# A nanobody against a polymerase beta nucleotidyltransferase domain

A binder at this site has to satisfy exposed backbone, greasy side chains and flexible positive charges all at once. The target is a polymerase beta nucleotidyltransferase domain-containing protein, possibly just one domain of it, and the site spans its N-terminal loop, the following helix and its C-terminal strand. Nothing here is measured in a lab: the structures are computed, and every effect is called from a prediction.

Target sequence: MVQIEKQDLLILRSILGKYPYKFYAYGSRIKGNAKKFSDLDLCIMDDINYEVLLKIREALDESDISIHIDIKRWNIDMNEDFRSLIKNDLILFH

Starting nanobody: QVQLVESGGGLVQAGGSLRLSCAASGNIDDALYWGWYRQTPGSQRELVATILAEDADSAGNTNYVDSVKGRFTISGDNAKNTVYLQMSSLKPEDTAVYYCNLLLYEEELNAVEQYWGQGTQVTVSS

Numbering is sequential along each chain, with no antibody scheme. Initially, the binder's CDR3 lies along the target's N-terminal loop, CDR1 touches target R13 and H94, and the framework reaches target K22, N88 and L92. Every edit is in the binder, and each mutant is built on and compared with the baseline, the best design so far.

## The N-terminal loop and the helix beyond it

The first mutant combines L32Y in CDR1 with N110D in CDR3. L32 rests against target R13, while N110 makes a backbone-to-backbone hydrogen bond with target I4. The predicted effect is strongly negative, and the binder has no dependable placement. The larger ring may crowd R13, or the aspartate may repel nearby target E5, but the two edits cannot be separated.

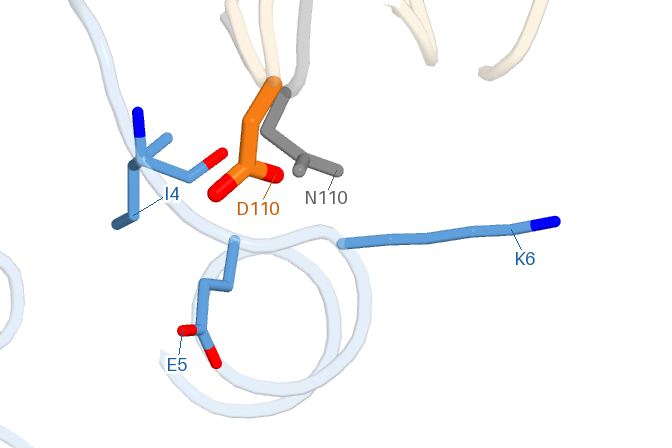
N110D beside target I4, E5 and K6, with the old side chain gray, the new one orange and target residues blue, as in every close-up. Dashes in these pictures mark polar contacts in a single prediction; the discussion ignores those that don't recur across predictions.

V112I enlarges a CDR3 residue that pairs its backbone with target V2 and leans on target L9. The predicted effect is neutral, so the baseline stays. Isoleucine keeps the backbone bond and now contacts target V2, I4, L9 and F93, while binder L47 loses target L92. This hydrophobic patch evidently has room for another carbon.

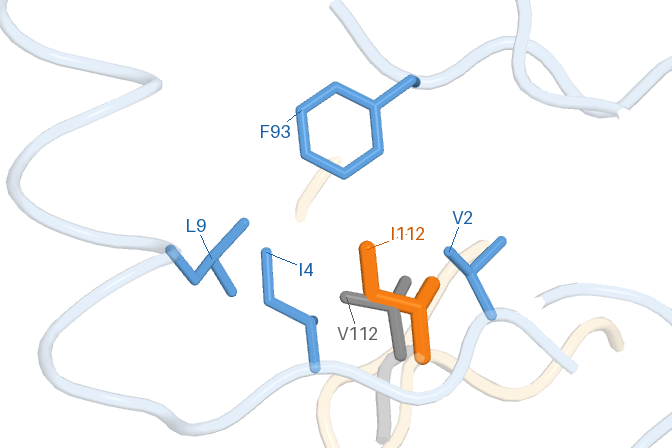
V112I among target V2, I4, L9 and F93.

In CDR2, L52Q replaces a leucine that only grazes target R13. Again the prediction is essentially unchanged, and the edit is not kept. The glutamine brushes target R13 and H94, probably too loosely to matter.

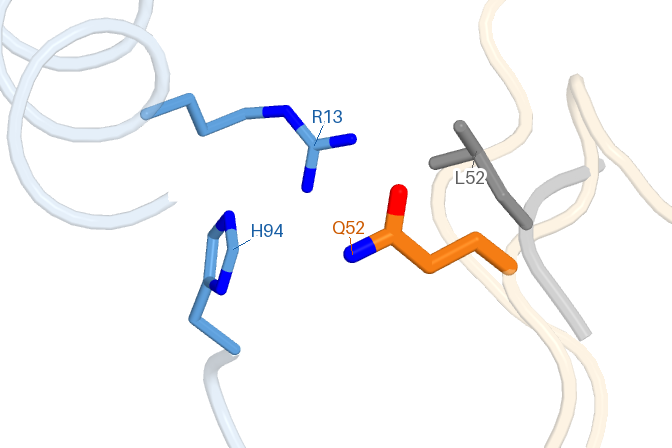
L52Q with target R13 and H94.

D30Q removes a CDR1 charge that is just within reach of target K6. The predicted effect is negligible, and D30 remains. Glutamine does hydrogen-bond to K6, but an exposed bond may gain little over what water already offers.

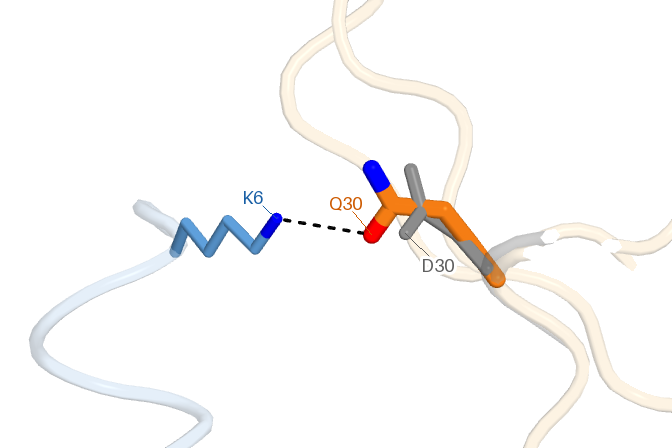
D30Q next to target K6.

N110V puts a branched hydrophobic side chain at the position paired with target I4. Here the predicted effect is positive, and this becomes the baseline. Valine retains the backbone bond and rests on target E5. Its preference for extended backbone may steady the pairing, although the whole pose also shifts. Binder Y33 moves from target H94 to R13, which binder L32 leaves; binder Y37 meets target L92; and binder Q44 exchanges target N88 for Y24.

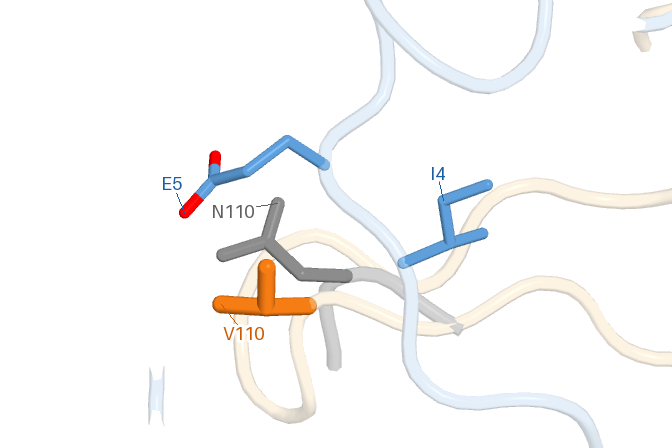
N110V alongside target I4 and E5.

## Around target K6

Y105E changes a CDR3 tyrosine that hydrogen-bonds to the backbone of target I4 and K6 and lies against E5 and K6. The result is a large negative predicted effect, with no reliable pose. Despite the nearby lysine, a carboxylate is probably a poor substitute for a ring that packs and a hydroxyl that can both donate and accept hydrogen bonds.

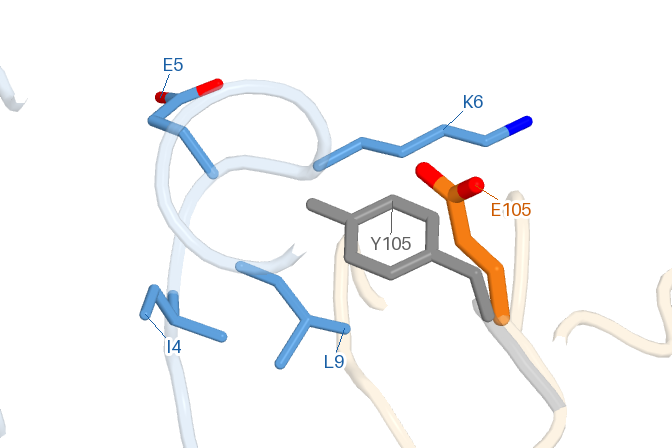
Y105E laid onto the baseline pose, with target I4, E5, K6 and L9.

Next, D30E, Y33I and V112I arrive together. In this baseline D30 has no consistent partner, Y33 touches target L10 and R13, and V112 sits on target V2 and L9. Their joint predicted effect is positive, and all three are carried forward.

The longer E30 forms a salt bridge with target K6, I33 contacts target H94, and I112 keeps its backbone bond while extending to target I4 and F93. The pose shifts again: binder L32 returns to target R13, while binder Y37 loses target L92 and binder Q44 loses target Y24 and M45. No single edit earns the credit, particularly since V112I alone was neutral earlier.

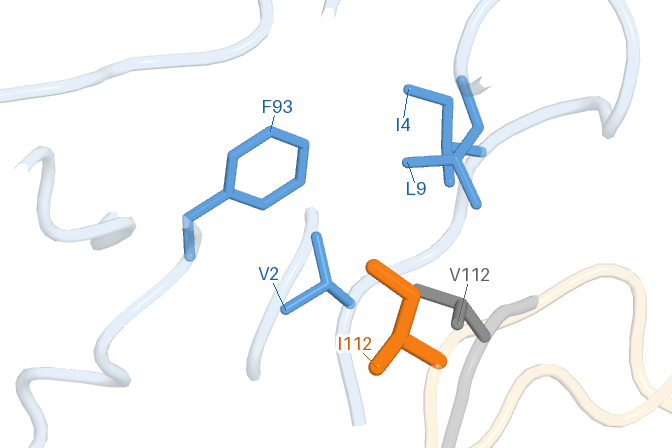
V112I with target V2, I4, L9 and F93 around it.

Y105N offers a small amide in place of the tyrosine, which now packs against target K6 and L9 while holding the same backbone bonds. The predicted effect is sharply negative, and the complex is no longer modelled with confidence. Asparagine can hydrogen-bond, but it is probably too short to reach the same partners.

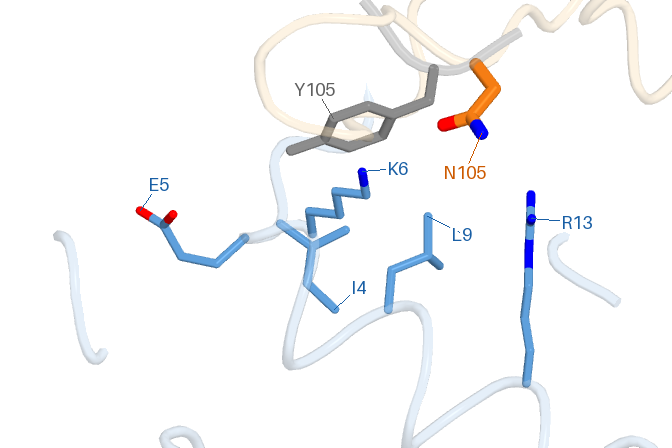
Y105N near target I4, E5, K6, L9 and R13.

E30W with Y105D alters two neighbours of target K6: the glutamate that salt-bridges it and the tyrosine that lies against it. For this pair the predicted effect is heavily negative, leaving no trustworthy pose. Losing the tyrosine could suffice, so the tryptophan cannot be judged separately.

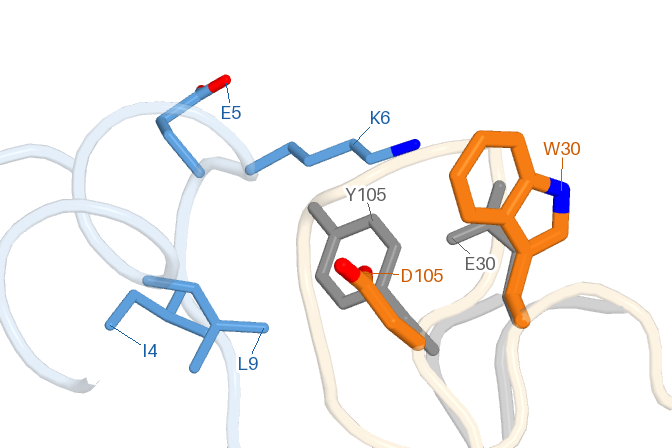
Y105D and E30W superposed on the baseline pose, with target I4, E5, K6 and L9.

## CDR3 between the target's two termini

L103M and E113R are both in CDR3. L103 makes only glancing contact with target I91 and L92, and E113 rests on target M1. The predicted effect is positive, making this the new baseline. M103 settles against target L92, R113 has no persistent partner, and binder L47 gains contact with target K22. Flexible methionine may fit the strand better, but the charge reversal could contribute too.

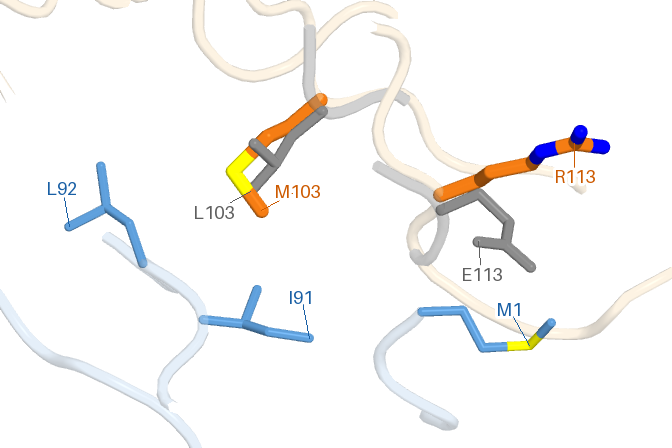
L103M and E113R with target M1, I91 and L92.

Y105G strips away the side chain that now contacts target I4, K6 and L9 and bonds to the backbone there. The predicted effect is strongly negative, and no convincing pose emerges. Glycine supplies neither packing surface nor a hydroxyl, and may loosen the loop as well.

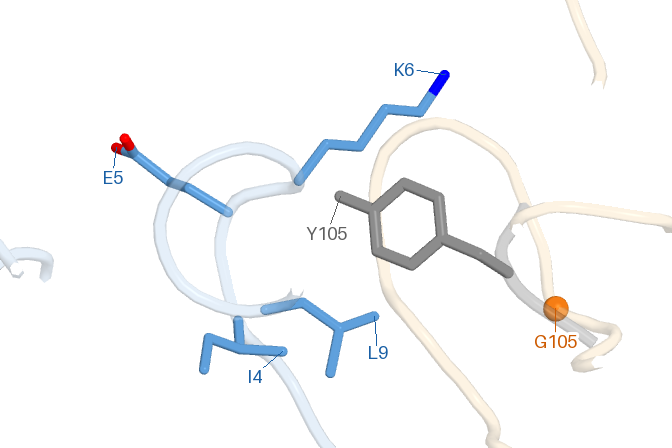
Y105G with target I4, E5, K6 and L9.

Y105V replaces the same tyrosine, set against target I4, K6 and L9, with a compact hydrophobe. A large negative predicted effect follows, again without a dependable placement. Hydrophobicity alone seems insufficient, since valine has neither the reach nor the polar tip.

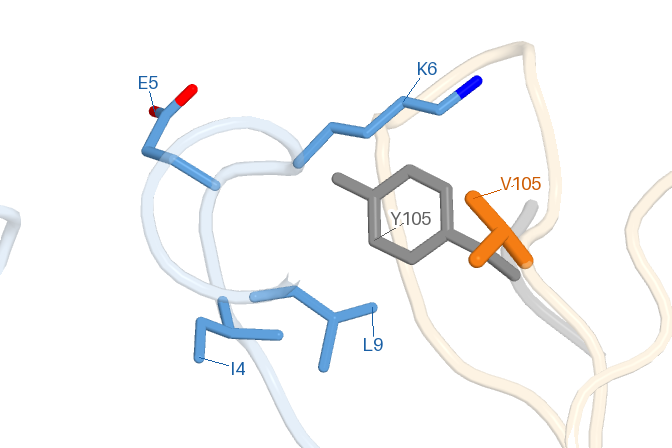
Y105V laid onto the baseline pose beside target I4, E5, K6 and L9.

Another mutant combines M103L, Y105W and R113F. M103 lies on target L92, Y105 holds the I4–K6 stretch of the target, and R113 has no regular contact. Together they have a severely negative predicted effect, and the pose becomes uncertain. Leucine at 103 was compatible with earlier baselines, so suspicion falls on the new aromatics, especially the tryptophan, though neither is isolated.

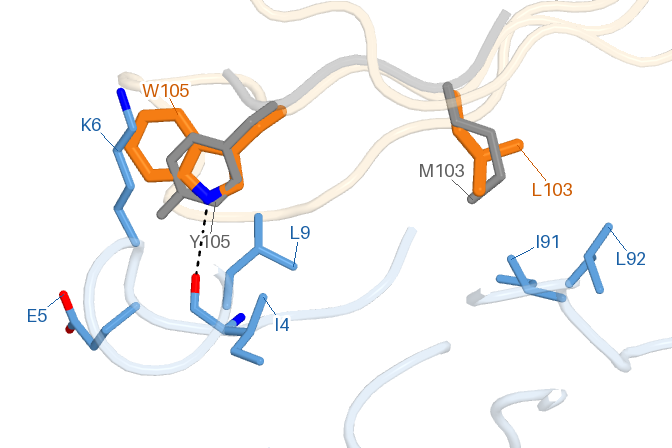
Y105W and M103L with target I4, E5, K6, L9, I91 and L92.

## Target R13 and the C-terminal strand

L52Q returns on the current baseline, where the leucine skims target R13 and H94. This time the predicted effect is positive, and the edit is kept. Q52 now hydrogen-bonds to R13, an interaction leucine's side chain cannot offer. The intervening edits have probably brought the amide into position, so a neutral edit can be worth revisiting after the pose moves.

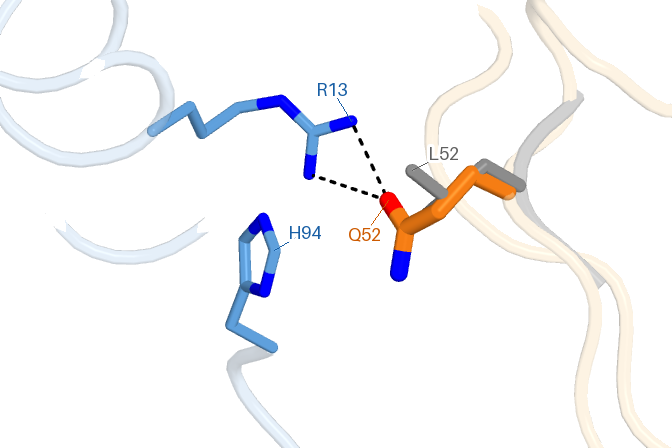
L52Q facing target R13 and H94.

M103W puts a bulky ring where methionine contacts target L92. The predicted effect is strongly negative, although the tryptophan spreads across target I91, L92 and F93. The contacts alone do not explain this; a rigid indole may strain a fit that leucine and methionine both allow.

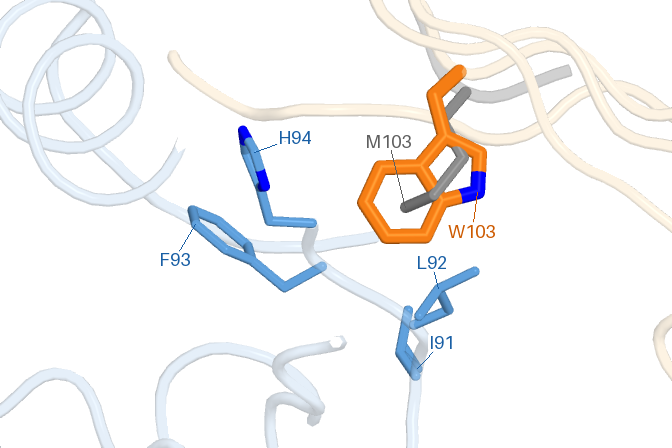
M103W against target I91, L92, F93 and H94.

## The N-terminal loop and its flanks

A111I enlarges the CDR3 alanine that touches target M1. Its predicted effect is negative, though less drastic, and alanine stays. Isoleucine contacts target M1, V2 and Q3, so lost packing is not the explanation. The bulk may disturb the backbone pairing made by binder residues 110 and 112 on either side.

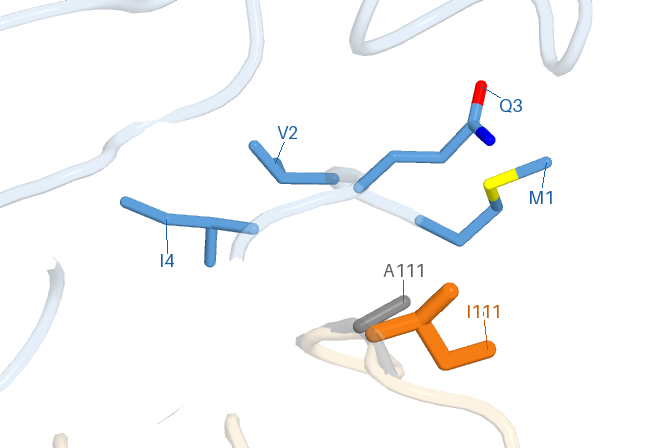
A111I along target M1, V2, Q3 and I4.

Y105K and V110H change two residues that both bond to the backbone of target I4, with the tyrosine also covering target K6 and L9 and the valine touching E5. The predicted effect is very negative, and no pose is credible. A lysine near target K6 may add repulsion to the loss of the tyrosine, while the histidine's share is unknown.

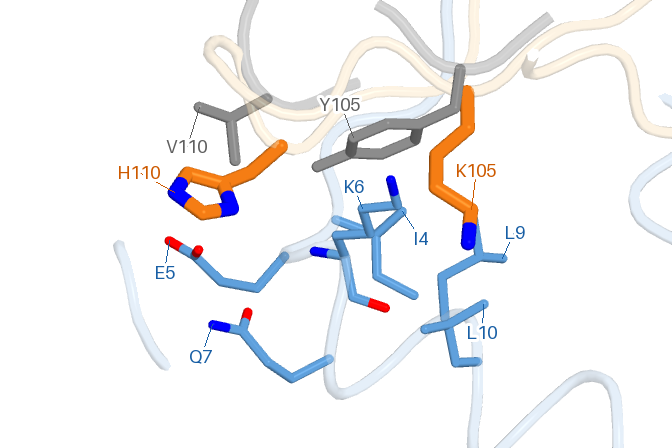
Y105K and V110H placed on the baseline pose, with target I4, E5, K6, Q7, L9 and L10.

Y105F removes just the hydroxyl from the residue that bonds to target I4 and K6 and packs against L9. Even so, the predicted effect is strongly negative, with no secure placement. Because the ring is retained, this is the clearest evidence that the hydroxyl's bonds to the target backbone matter in the model.

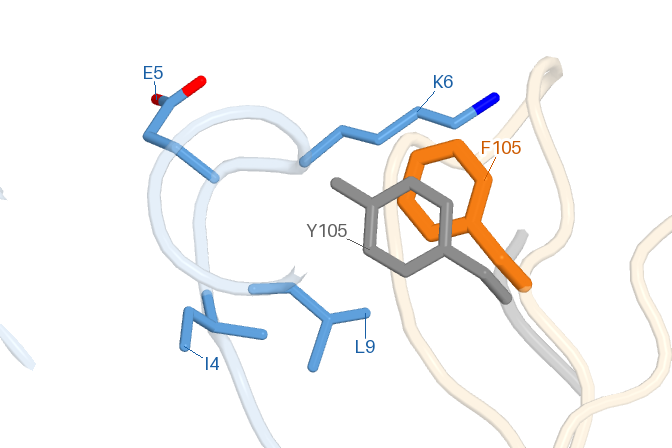
Y105F overlaid on the baseline pose, with target I4, E5, K6 and L9.

T50I, Y105W and Q114R come as a set. T50 in CDR2 touches target L92, Y105 holds the target's I4–K6 backbone, and Q114 in CDR3 rests on target I91. The predicted effect is large and negative, and the binder docks differently. I50 meets target L10 and I11, W105 lies on target K18 and Y19, and R114 bonds to the backbone of target E62 and salt-bridges D64. Losing the tyrosine plausibly releases the original pose, but the three edits are confounded.

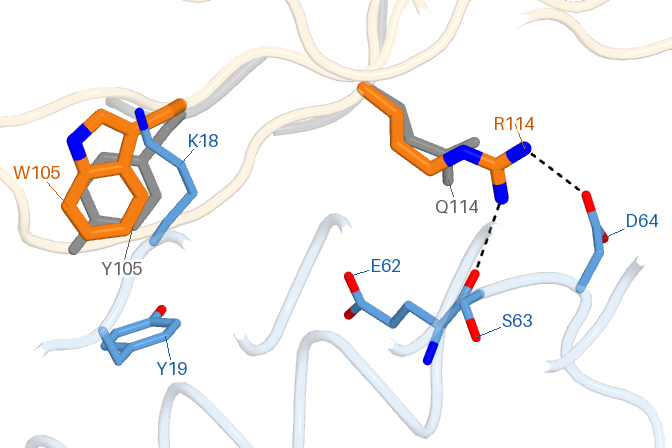
Y105W and Q114R with target K18, Y19, E62, S63 and D64, the baseline binder laid onto the mutant's pose.

## The resulting interface

The best design carries D30E, Y33I, L52Q, L103M, N110V, V112I and E113R. Its interface is confidently modelled, and the predicted effect relative to the starting nanobody is strongly positive.

Final sequence: QVQLVESGGGLVQAGGSLRLSCAASGNIDEALIWGWYRQTPGSQRELVATIQAEDADSAGNTNYVDSVKGRFTISGDNAKNTVYLQMSSLKPEDTAVYYCNLMLYEEELVAIRQYWGQGTQVTVSS

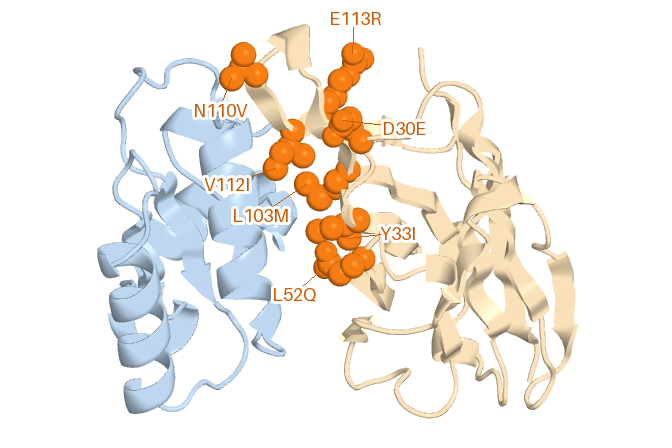
The whole final complex, with the target pale blue, the binder pale orange and side chains that differ from the start shown as orange spheres.

Above all, the predictions favor tyrosine at binder position 105, with its ring against target I4, K6 and L9 and its hydroxyl bonded to the backbone. Beside it, they favor a CDR3 stretch that pairs with the target's N-terminal loop: valine at 110, a small residue at 111, and valine or isoleucine at 112, facing the hydrophobic patch around target L9.

Around that core, the favored design meets target K6 with binder glutamates 30 and 107, and target R13 with binder L32 and the amide of Q52. The target's C-terminal strand takes moderately sized side chains, with binder I33, T50 and M103 on L92. Of these peripheral residues, only Q52 shows a predicted benefit in isolation.

The predictions argue against replacing Y105, even with phenylalanine, and against tryptophan at 103 or isoleucine at 111, where broader contact with the target comes with a poorer predicted interface.